Side-chain edits in a minibinder directed at an AhpC/TSA family protein

The target was an AhpC/TSA family protein from Actinomycetota, with the sequence: MTTLPDTSNTLVSEQALTAPPVPTQPAPSLEVDLVGGGRFVLADSTPKNFTLVVFYRGLHCPISRGFLAQLDRALGELAGLGVEVVAVSGDDEDRANQSVVEWGIDHLRVGYGHSVSSMREWGLSVSKGIKDSEPDYFGEPGVFLIKPDGTVFMVALNSMPAAHPRIEDLVGTIRFFVERDYPARGDA

The starting minibinder had the sequence: SKYSKAAKRRYMELWMDAFKRYVVTPRSDDQAAELAKFVLEEVGLVAADDEELIEELERFIVSVAKEAGYDEEKVREAIREFRRELQ

Structure prediction before any mutation:
Amino acid sequence: MTTLPDTSNTLVSEQALTAPPVPTQPAPSLEVDLVGGGRFVLADSTPKNFTLVVFYRGLHCPISRGFLAQLDRALGELAGLGVEVVAVSGDDEDRANQSVVEWGIDHLRVGYGHSVSSMREWGLSVSKGIKDSEPDYFGEPGVFLIKPDGTVFMVALNSMPAAHPRIEDLVGTIRFFVERDYPARGDA
Amino acid sequence: SKYSKAAKRRYMELWMDAFKRYVVTPRSDDQAAELAKFVLEEVGLVAADDEELIEELERFIVSVAKEAGYDEEKVREAIREFRRELQ
Repeated sequence: MTTLPDTSNTLVSEQALTAPPVPTQPAPSLEVDLVGGGRFVLADSTPKNFTLVVFYRGLHCPISRGFLAQLDRALGELAGLGVEVVAVSGDDEDRANQSVVEWGIDHLRVGYGHSVSSMREWGLSVSKGIKDSEPDYFGEPGVFLIKPDGTVFMVALNSMPAAHPRIEDLVGTIRFFVERDYPARGDA
Repeated sequence: SKYSKAAKRRYMELWMDAFKRYVVTPRSDDQAAELAKFVLEEVGLVAADDEELIEELERFIVSVAKEAGYDEEKVREAIREFRRELQ
């Protein structure tokens, strides 16, 4: 009998029933292959202050292009704040490689192959493609700060790309958090 | 129309701000044109029935892209593609 394999239904139920990740609670798992080789495993990340995980829409989105290009240019300042950064999409390897080349991403770690199941665990909105250029399904943007102990510090989710946090505002906010030892909020 | 004139304008202004914020990141005239068409398509979902607003957006896009140093004709080509697709 195969009753034990039905534990996969429990995982799906947890995704479907939960709110977005709550600050102070453990972050969902995240393991993705990186453009250029290797893997990113969130549980192995050991930043001084934060891991900044940026979920972006994919190759089809010129706003994602602009956002990641600006993020790539901000990496030095973020590193000075003790922040390690990864950007992740549901794109396959070829589309992610194309993004890195065409968008001029020089330093930012770019993860690919993010599953819809994991997108839902992270609370991302998931869209069905409506244009020929769009994949059948893709995640909408999300920005997370994760503490070294693996707990969520900050969540910013969008169901559309125009209203992302601006990179300069994100950097300034992170500086405030670090300099003031600001506590995680949004946990009630 | 489904949306008030004021609502259409606020939606267009959101996307005008996004265009201005990100137009400096394309590495080619083709990428700038792609961003231009993307912005027009998104506003068109809400405001395609307001010709005056769409014309204002198009003029804004051309002006901002030209000021940023991109090929004006590539951007105007993207606008023409958008207009053909509205048909």

All structures and binding outcomes described here were computed predictions, and none was measured.

The first candidate carried L35G, in the binder's second helix, and the target was predicted to find it a far looser partner than the starting design. L35 had rested against target P62, whereas the glycine variant could not be placed on the target with confidence. Glycine removes the hydrophobic side chain and tends to destabilize helices, and either effect may have contributed. The starting design remained the baseline.

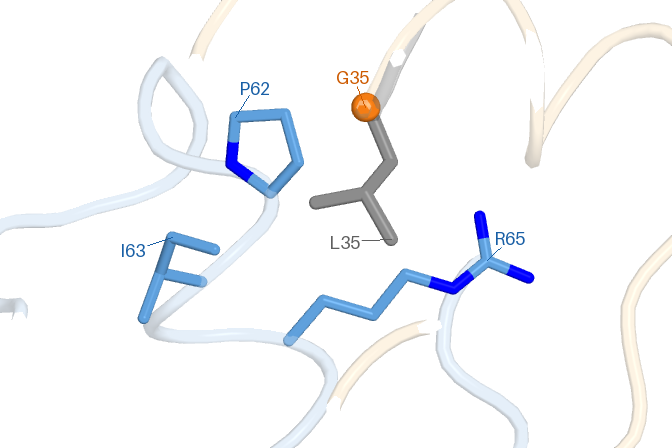
The L35G edit, with the old side chain in gray, the new residue in orange and target P62, I63 and R65 in blue. Only one of the repeated predictions is pictured each time, with dashes for its possible hydrogen bonds; the discussion ignores those that don't recur across predictions.

For T25Y, in the first helix, predicted binding deteriorated relative to the baseline. Threonine had lain against target G66, A69 and Q70. Tyrosine kept G66 and hydrogen-bonded to Q70, but left A69. Binder R21 gained hydrogen bonds to the target backbone at H164 and P165, while binder D17 lost its salt bridge to target R166 and binder Y22 lost contact with Q70. The new bonds apparently did not repay these losses, and the edit was dropped.

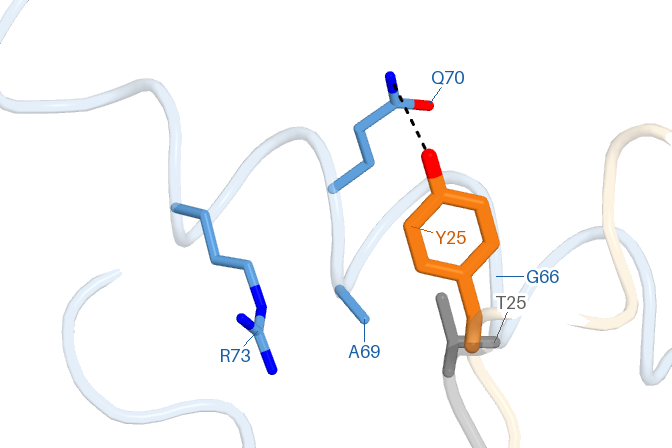
The T25Y edit beside target G66, A69, Q70 and R73.

Once W15Y was introduced into the first helix, the modelled interaction strengthened. Tyrosine met the same nonpolar target patch as tryptophan, formed by I63, M160, P161 and A162, and binder F38 gained a contact with P161. The smaller ring may have let the neighbouring side chains settle more closely around this patch. The candidate became the baseline.

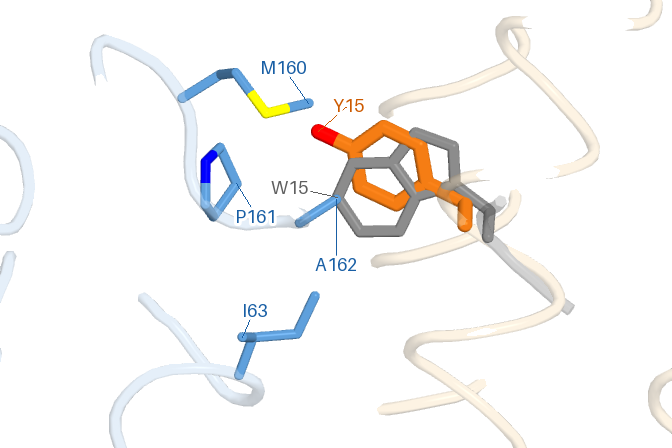
The W15Y edit beside target I63, M160, P161 and A162.

With P26A adopted in the loop between the binder's first two helices, the target was predicted to be held more tightly. Proline and alanine both only grazed target R65, but the adjacent binder residue, R27, gained a hydrogen bond to the backbone of target E102. Releasing proline's constraint on the loop plausibly allowed the arginine to take up that position. The baseline now carried W15Y/P26A.

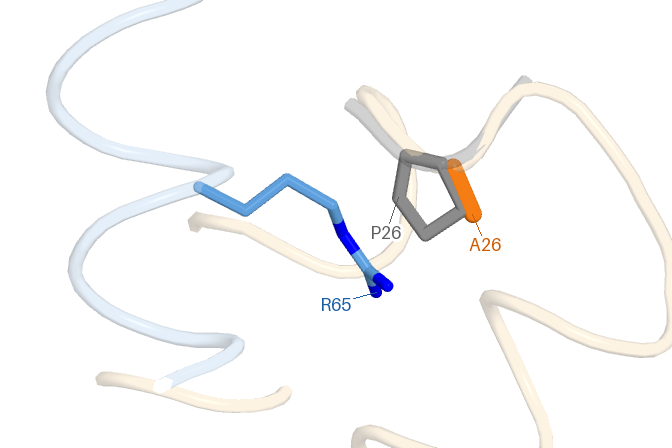
The P26A edit near target R65.

Introducing T25L lowered predicted binding to the target. Like tyrosine at this position, leucine touched target G66 and Q70 but gave up A69. The hydrogen bond from the backbone of binder R21 to Q70 also disappeared, although binder E41 gained packing against target K131. The repeated loss of A69 suggested that covering this small residue mattered more than adding hydrophobic bulk. T25 was retained.

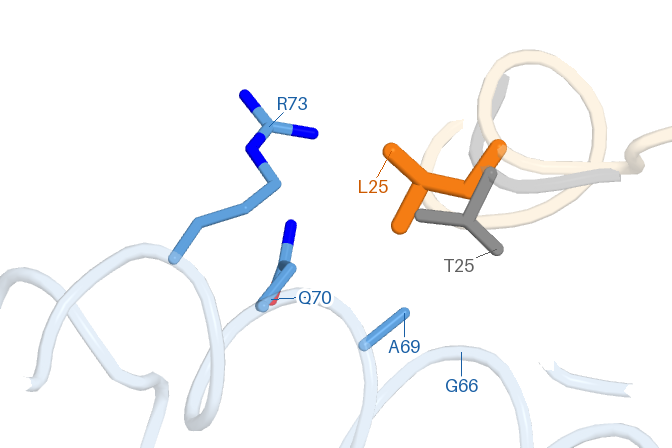
The T25L edit beside target G66, A69, Q70 and R73.

When K37L was engineered into the second helix, the target was expected to find the binder an essentially unchanged partner. Neither lysine nor leucine made a lasting contact with the target, which probably explains why removing the charge mattered so little. Added packing between binder E41 and target K131 brought no evident benefit, and the edit was not carried forward.

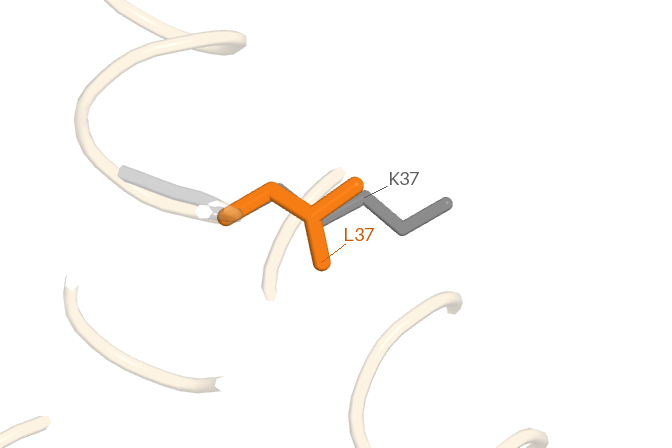
The K37L edit, with no target residue near enough to be drawn.

For L45R, further along the second helix, computed binding stayed near that of the baseline. Leucine had leaned on I130 in a target loop. Arginine gave up that contact and brought its positive charge close to target K131. Binder E42 lost its salt bridge to K131 but also escaped the like charge of target E134, and binder F38 parted from target C61. These changes may have been minor or partly offsetting, and the baseline stood.

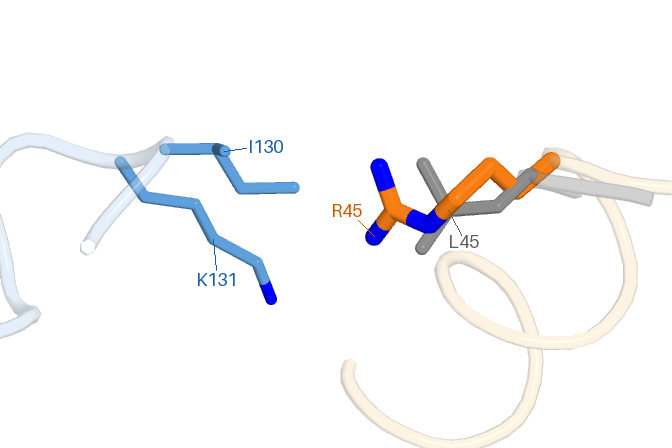
The L45R edit near target I130 and K131.

Once Y22Q was introduced into the first helix, the predicted interaction weakened greatly. The tyrosine had spread across I63, G66, F67 and Q70 on a target helix, while glutamine touched only G66. A glycine leaves a shallow hollow in a helix surface that a flat ring can cover, and a flexible polar side chain was probably a poor substitute. Y22 was kept.

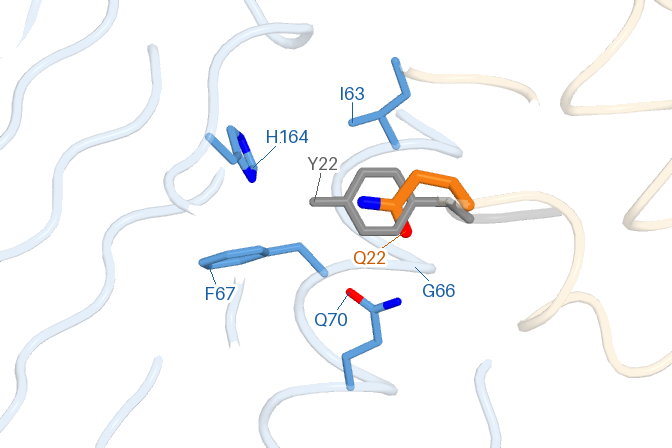
The Y22Q edit among target I63, G66, F67, Q70 and H164.

With E41D adopted in the second helix, the target was held about equally tightly in the model. Glutamate had formed a salt bridge with target K131, which the shorter aspartate scarcely reached. This ion pair therefore seemed to contribute little, perhaps because binder E42 also paired with the same lysine. The baseline was unchanged.

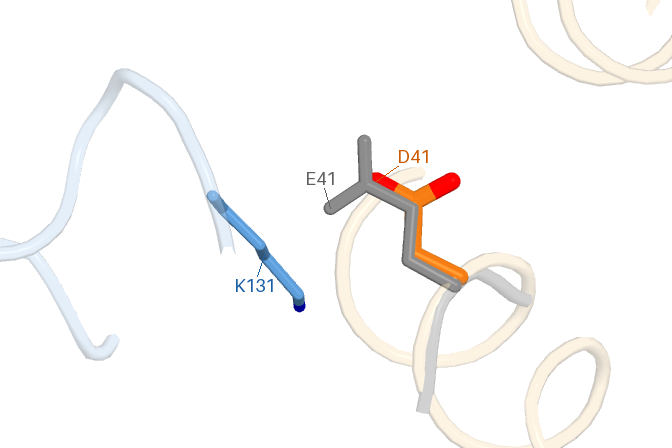
The E41D edit near target K131.

Introducing E34D, also in the second helix, left predicted binding essentially intact. The shorter acid no longer touched target P62 but preserved the salt bridge with target R65. The contact between glutamate and the proline thus appeared dispensable, although the candidate did not test whether the charge was needed. The baseline kept E34.

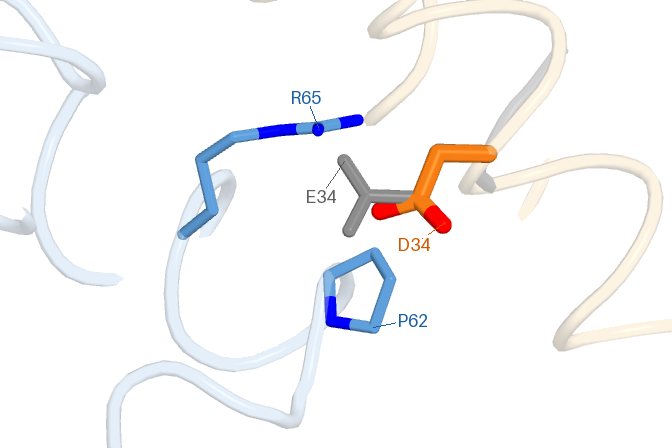
The E34D edit beside target P62 and R65.

When F38D was engineered into the second helix, the target was predicted to find the binder a looser partner. The phenyl ring had covered target C61, P62, I63 and P161. Of these, aspartate retained only P62, though it formed a salt bridge with target K131, and binder L35 gained contact with I63. The new ion pair apparently could not replace an aromatic ring on this largely nonpolar surface, and the edit was discarded.

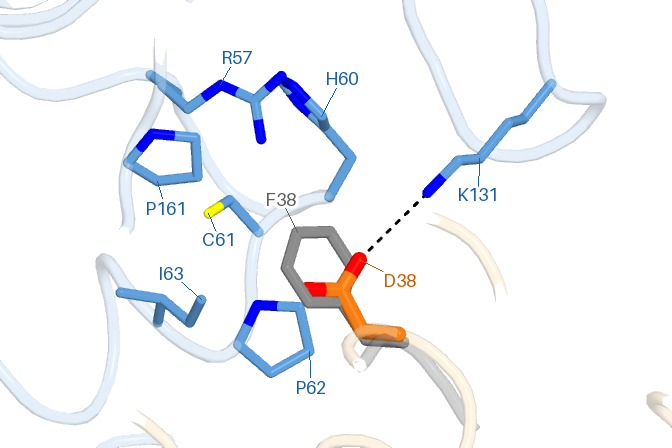
The F38D edit among target R57, H60, C61, P62, I63, K131 and P161.

For Y22L, modelled binding deteriorated relative to the baseline. Leucine preserved the contacts with target I63 and G66 but fell short of F67 and Q70, and binder R21 lost a salt bridge with target E168. The setback was smaller than with glutamine, consistent with a hydrophobic side chain recovering part of the tyrosine's footprint. Tyrosine stayed in the baseline.

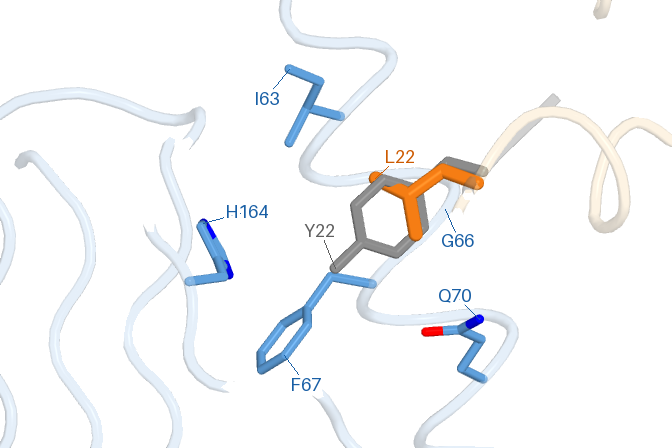
The Y22L edit among target I63, G66, F67, Q70 and H164.

Once L35Y was introduced, the computed interaction weakened. Tyrosine kept leucine's contact with target P62 and extended to I63, yet binder F38 drew away from target P161 and binder T25 from target Q70. The bulky ring may have disturbed the fit of the surrounding interface, so that a local gain came at a wider cost. The edit was set aside.

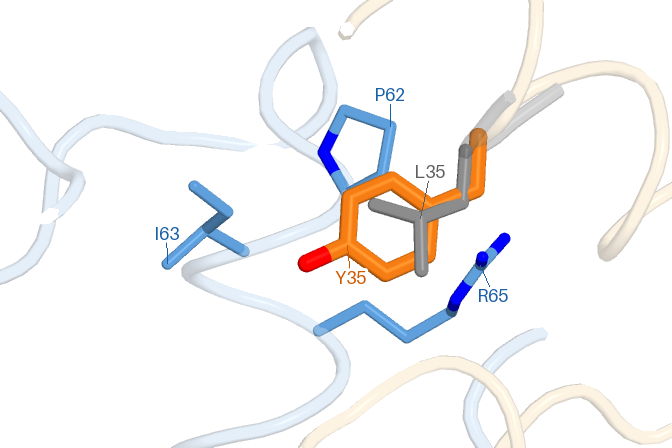
The L35Y edit beside target P62, I63 and R65.

With R27P adopted in the binder's loop, the target was predicted to be held far more weakly. Arginine had hydrogen-bonded to the backbone of target E102 and lain along W103 and G104, whereas proline merely brushed E102 and W103. Proline lacks arginine's reach, cannot donate a hydrogen bond and restricts the backbone, any of which could have contributed. R27 was retained.

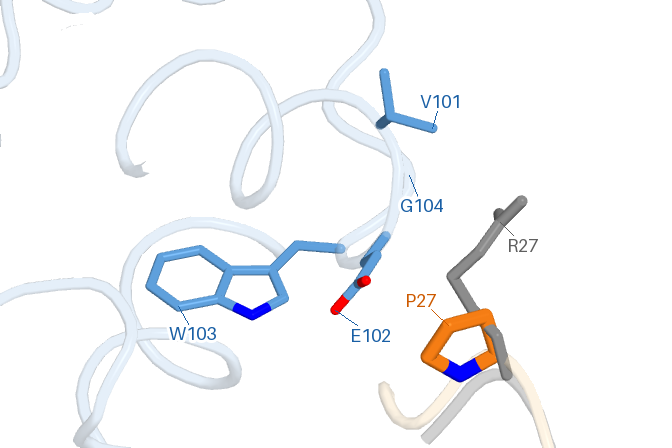
The R27P edit near target V101, E102, W103 and G104.

Introducing T25F left predicted binding at about the baseline level. Phenylalanine maintained threonine's contacts with target G66, A69 and Q70 and also reached R73, while Q70 lost its hydrogen bond to the backbone of binder R21 and its contact with binder Y22. Unlike tyrosine and leucine, phenylalanine stayed on A69, which, along with the R73 contact, may explain why it was tolerated. With no clear gain, it was not carried forward.

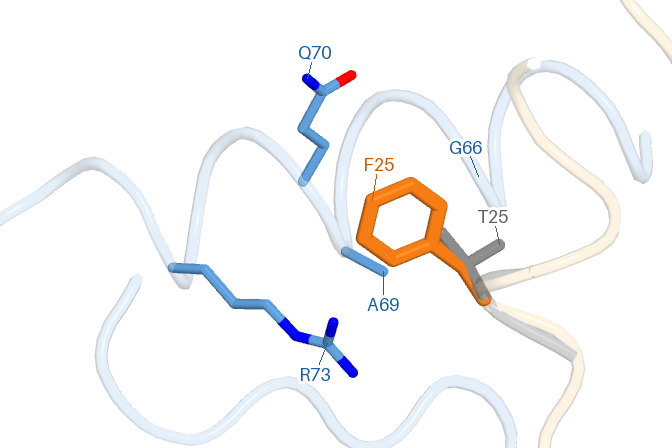
The T25F edit beside target G66, A69, Q70 and R73.

When L35M was engineered into the binder, the target was expected to find it much the same partner as the baseline. Methionine held on to target P62 and added I63, while binder Y15 lost its own contact with I63. Considered alongside glycine and tyrosine, this suggested that the position suited an aliphatic side chain of moderate size. Leucine remained in place.

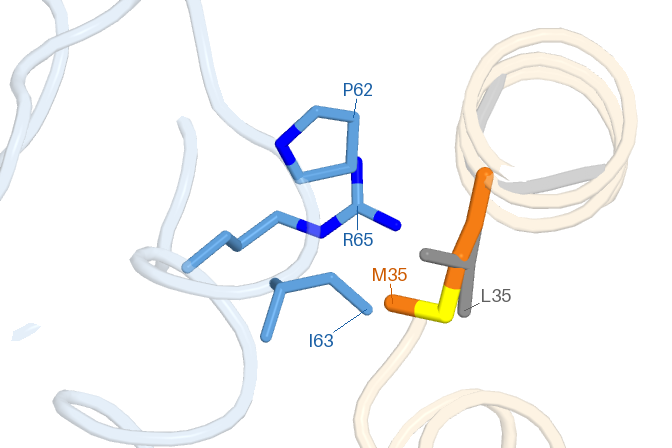
The L35M edit beside target P62, I63 and R65.

For Y22V, predicted binding deteriorated sharply relative to the baseline. Valine, like glutamine, touched only target G66. In addition, the backbone of binder R21 lost its hydrogen bond to target Q70, and binder T25 separated from target A69. Hydrophobicity alone thus seemed insufficient, since the outcomes at this position followed how much of the target helix each side chain covered. The edit was rejected.

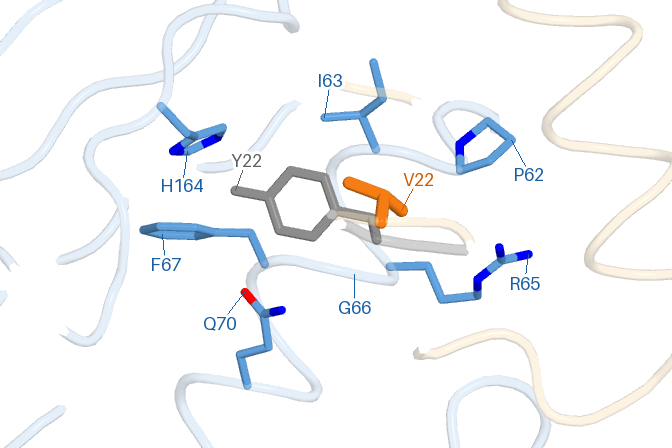
The Y22V edit among target P62, I63, R65, G66, F67, Q70 and H164.

The best design overall carried W15Y/P26A and was predicted, with a confidently modelled interface, to bind far better than the starting design. Its sequence was: SKYSKAAKRRYMELYMDAFKRYVVTARSDDQAAELAKFVLEEVGLVAADDEELIEELERFIVSVAKEAGYDEEKVREAIREFRRELQ

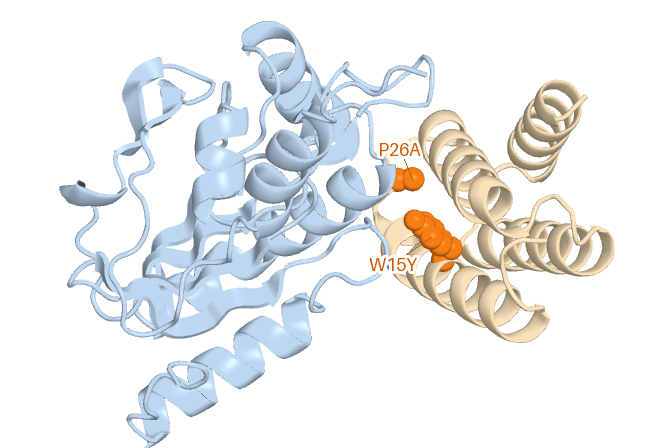
The whole final complex, with the target in pale blue, the binder in pale orange and the side chains changed by W15Y/P26A as orange spheres.

Taken together, the predictions favored a binder that covered the target's nonpolar surface with closely fitting side chains. At binder position 22, tyrosine spanned target I63, G66, F67 and Q70 and outperformed every replacement tried. Tyrosine was preferred to tryptophan at position 15, against target I63 and M160 to A162, and phenylalanine to aspartate at position 38, against target C61 to I63 and P161. Position 35 suited leucine or methionine over target P62, and position 25 suited threonine or phenylalanine, both of which stayed on target A69. In the binder's loop, the predictions favored alanine at 26 and an arginine at 27 that reached the backbone of target E102.

Binder positions 34, 37, 41 and 45 tolerated the edits tried but gained nothing from them. The predictions argued against proline at 26 or 27, glycine or tyrosine at 35, side chains at 25 that left target A69 uncovered, and any exchange of the rings at 22 and 38 for smaller residues, even where a new salt bridge came in return.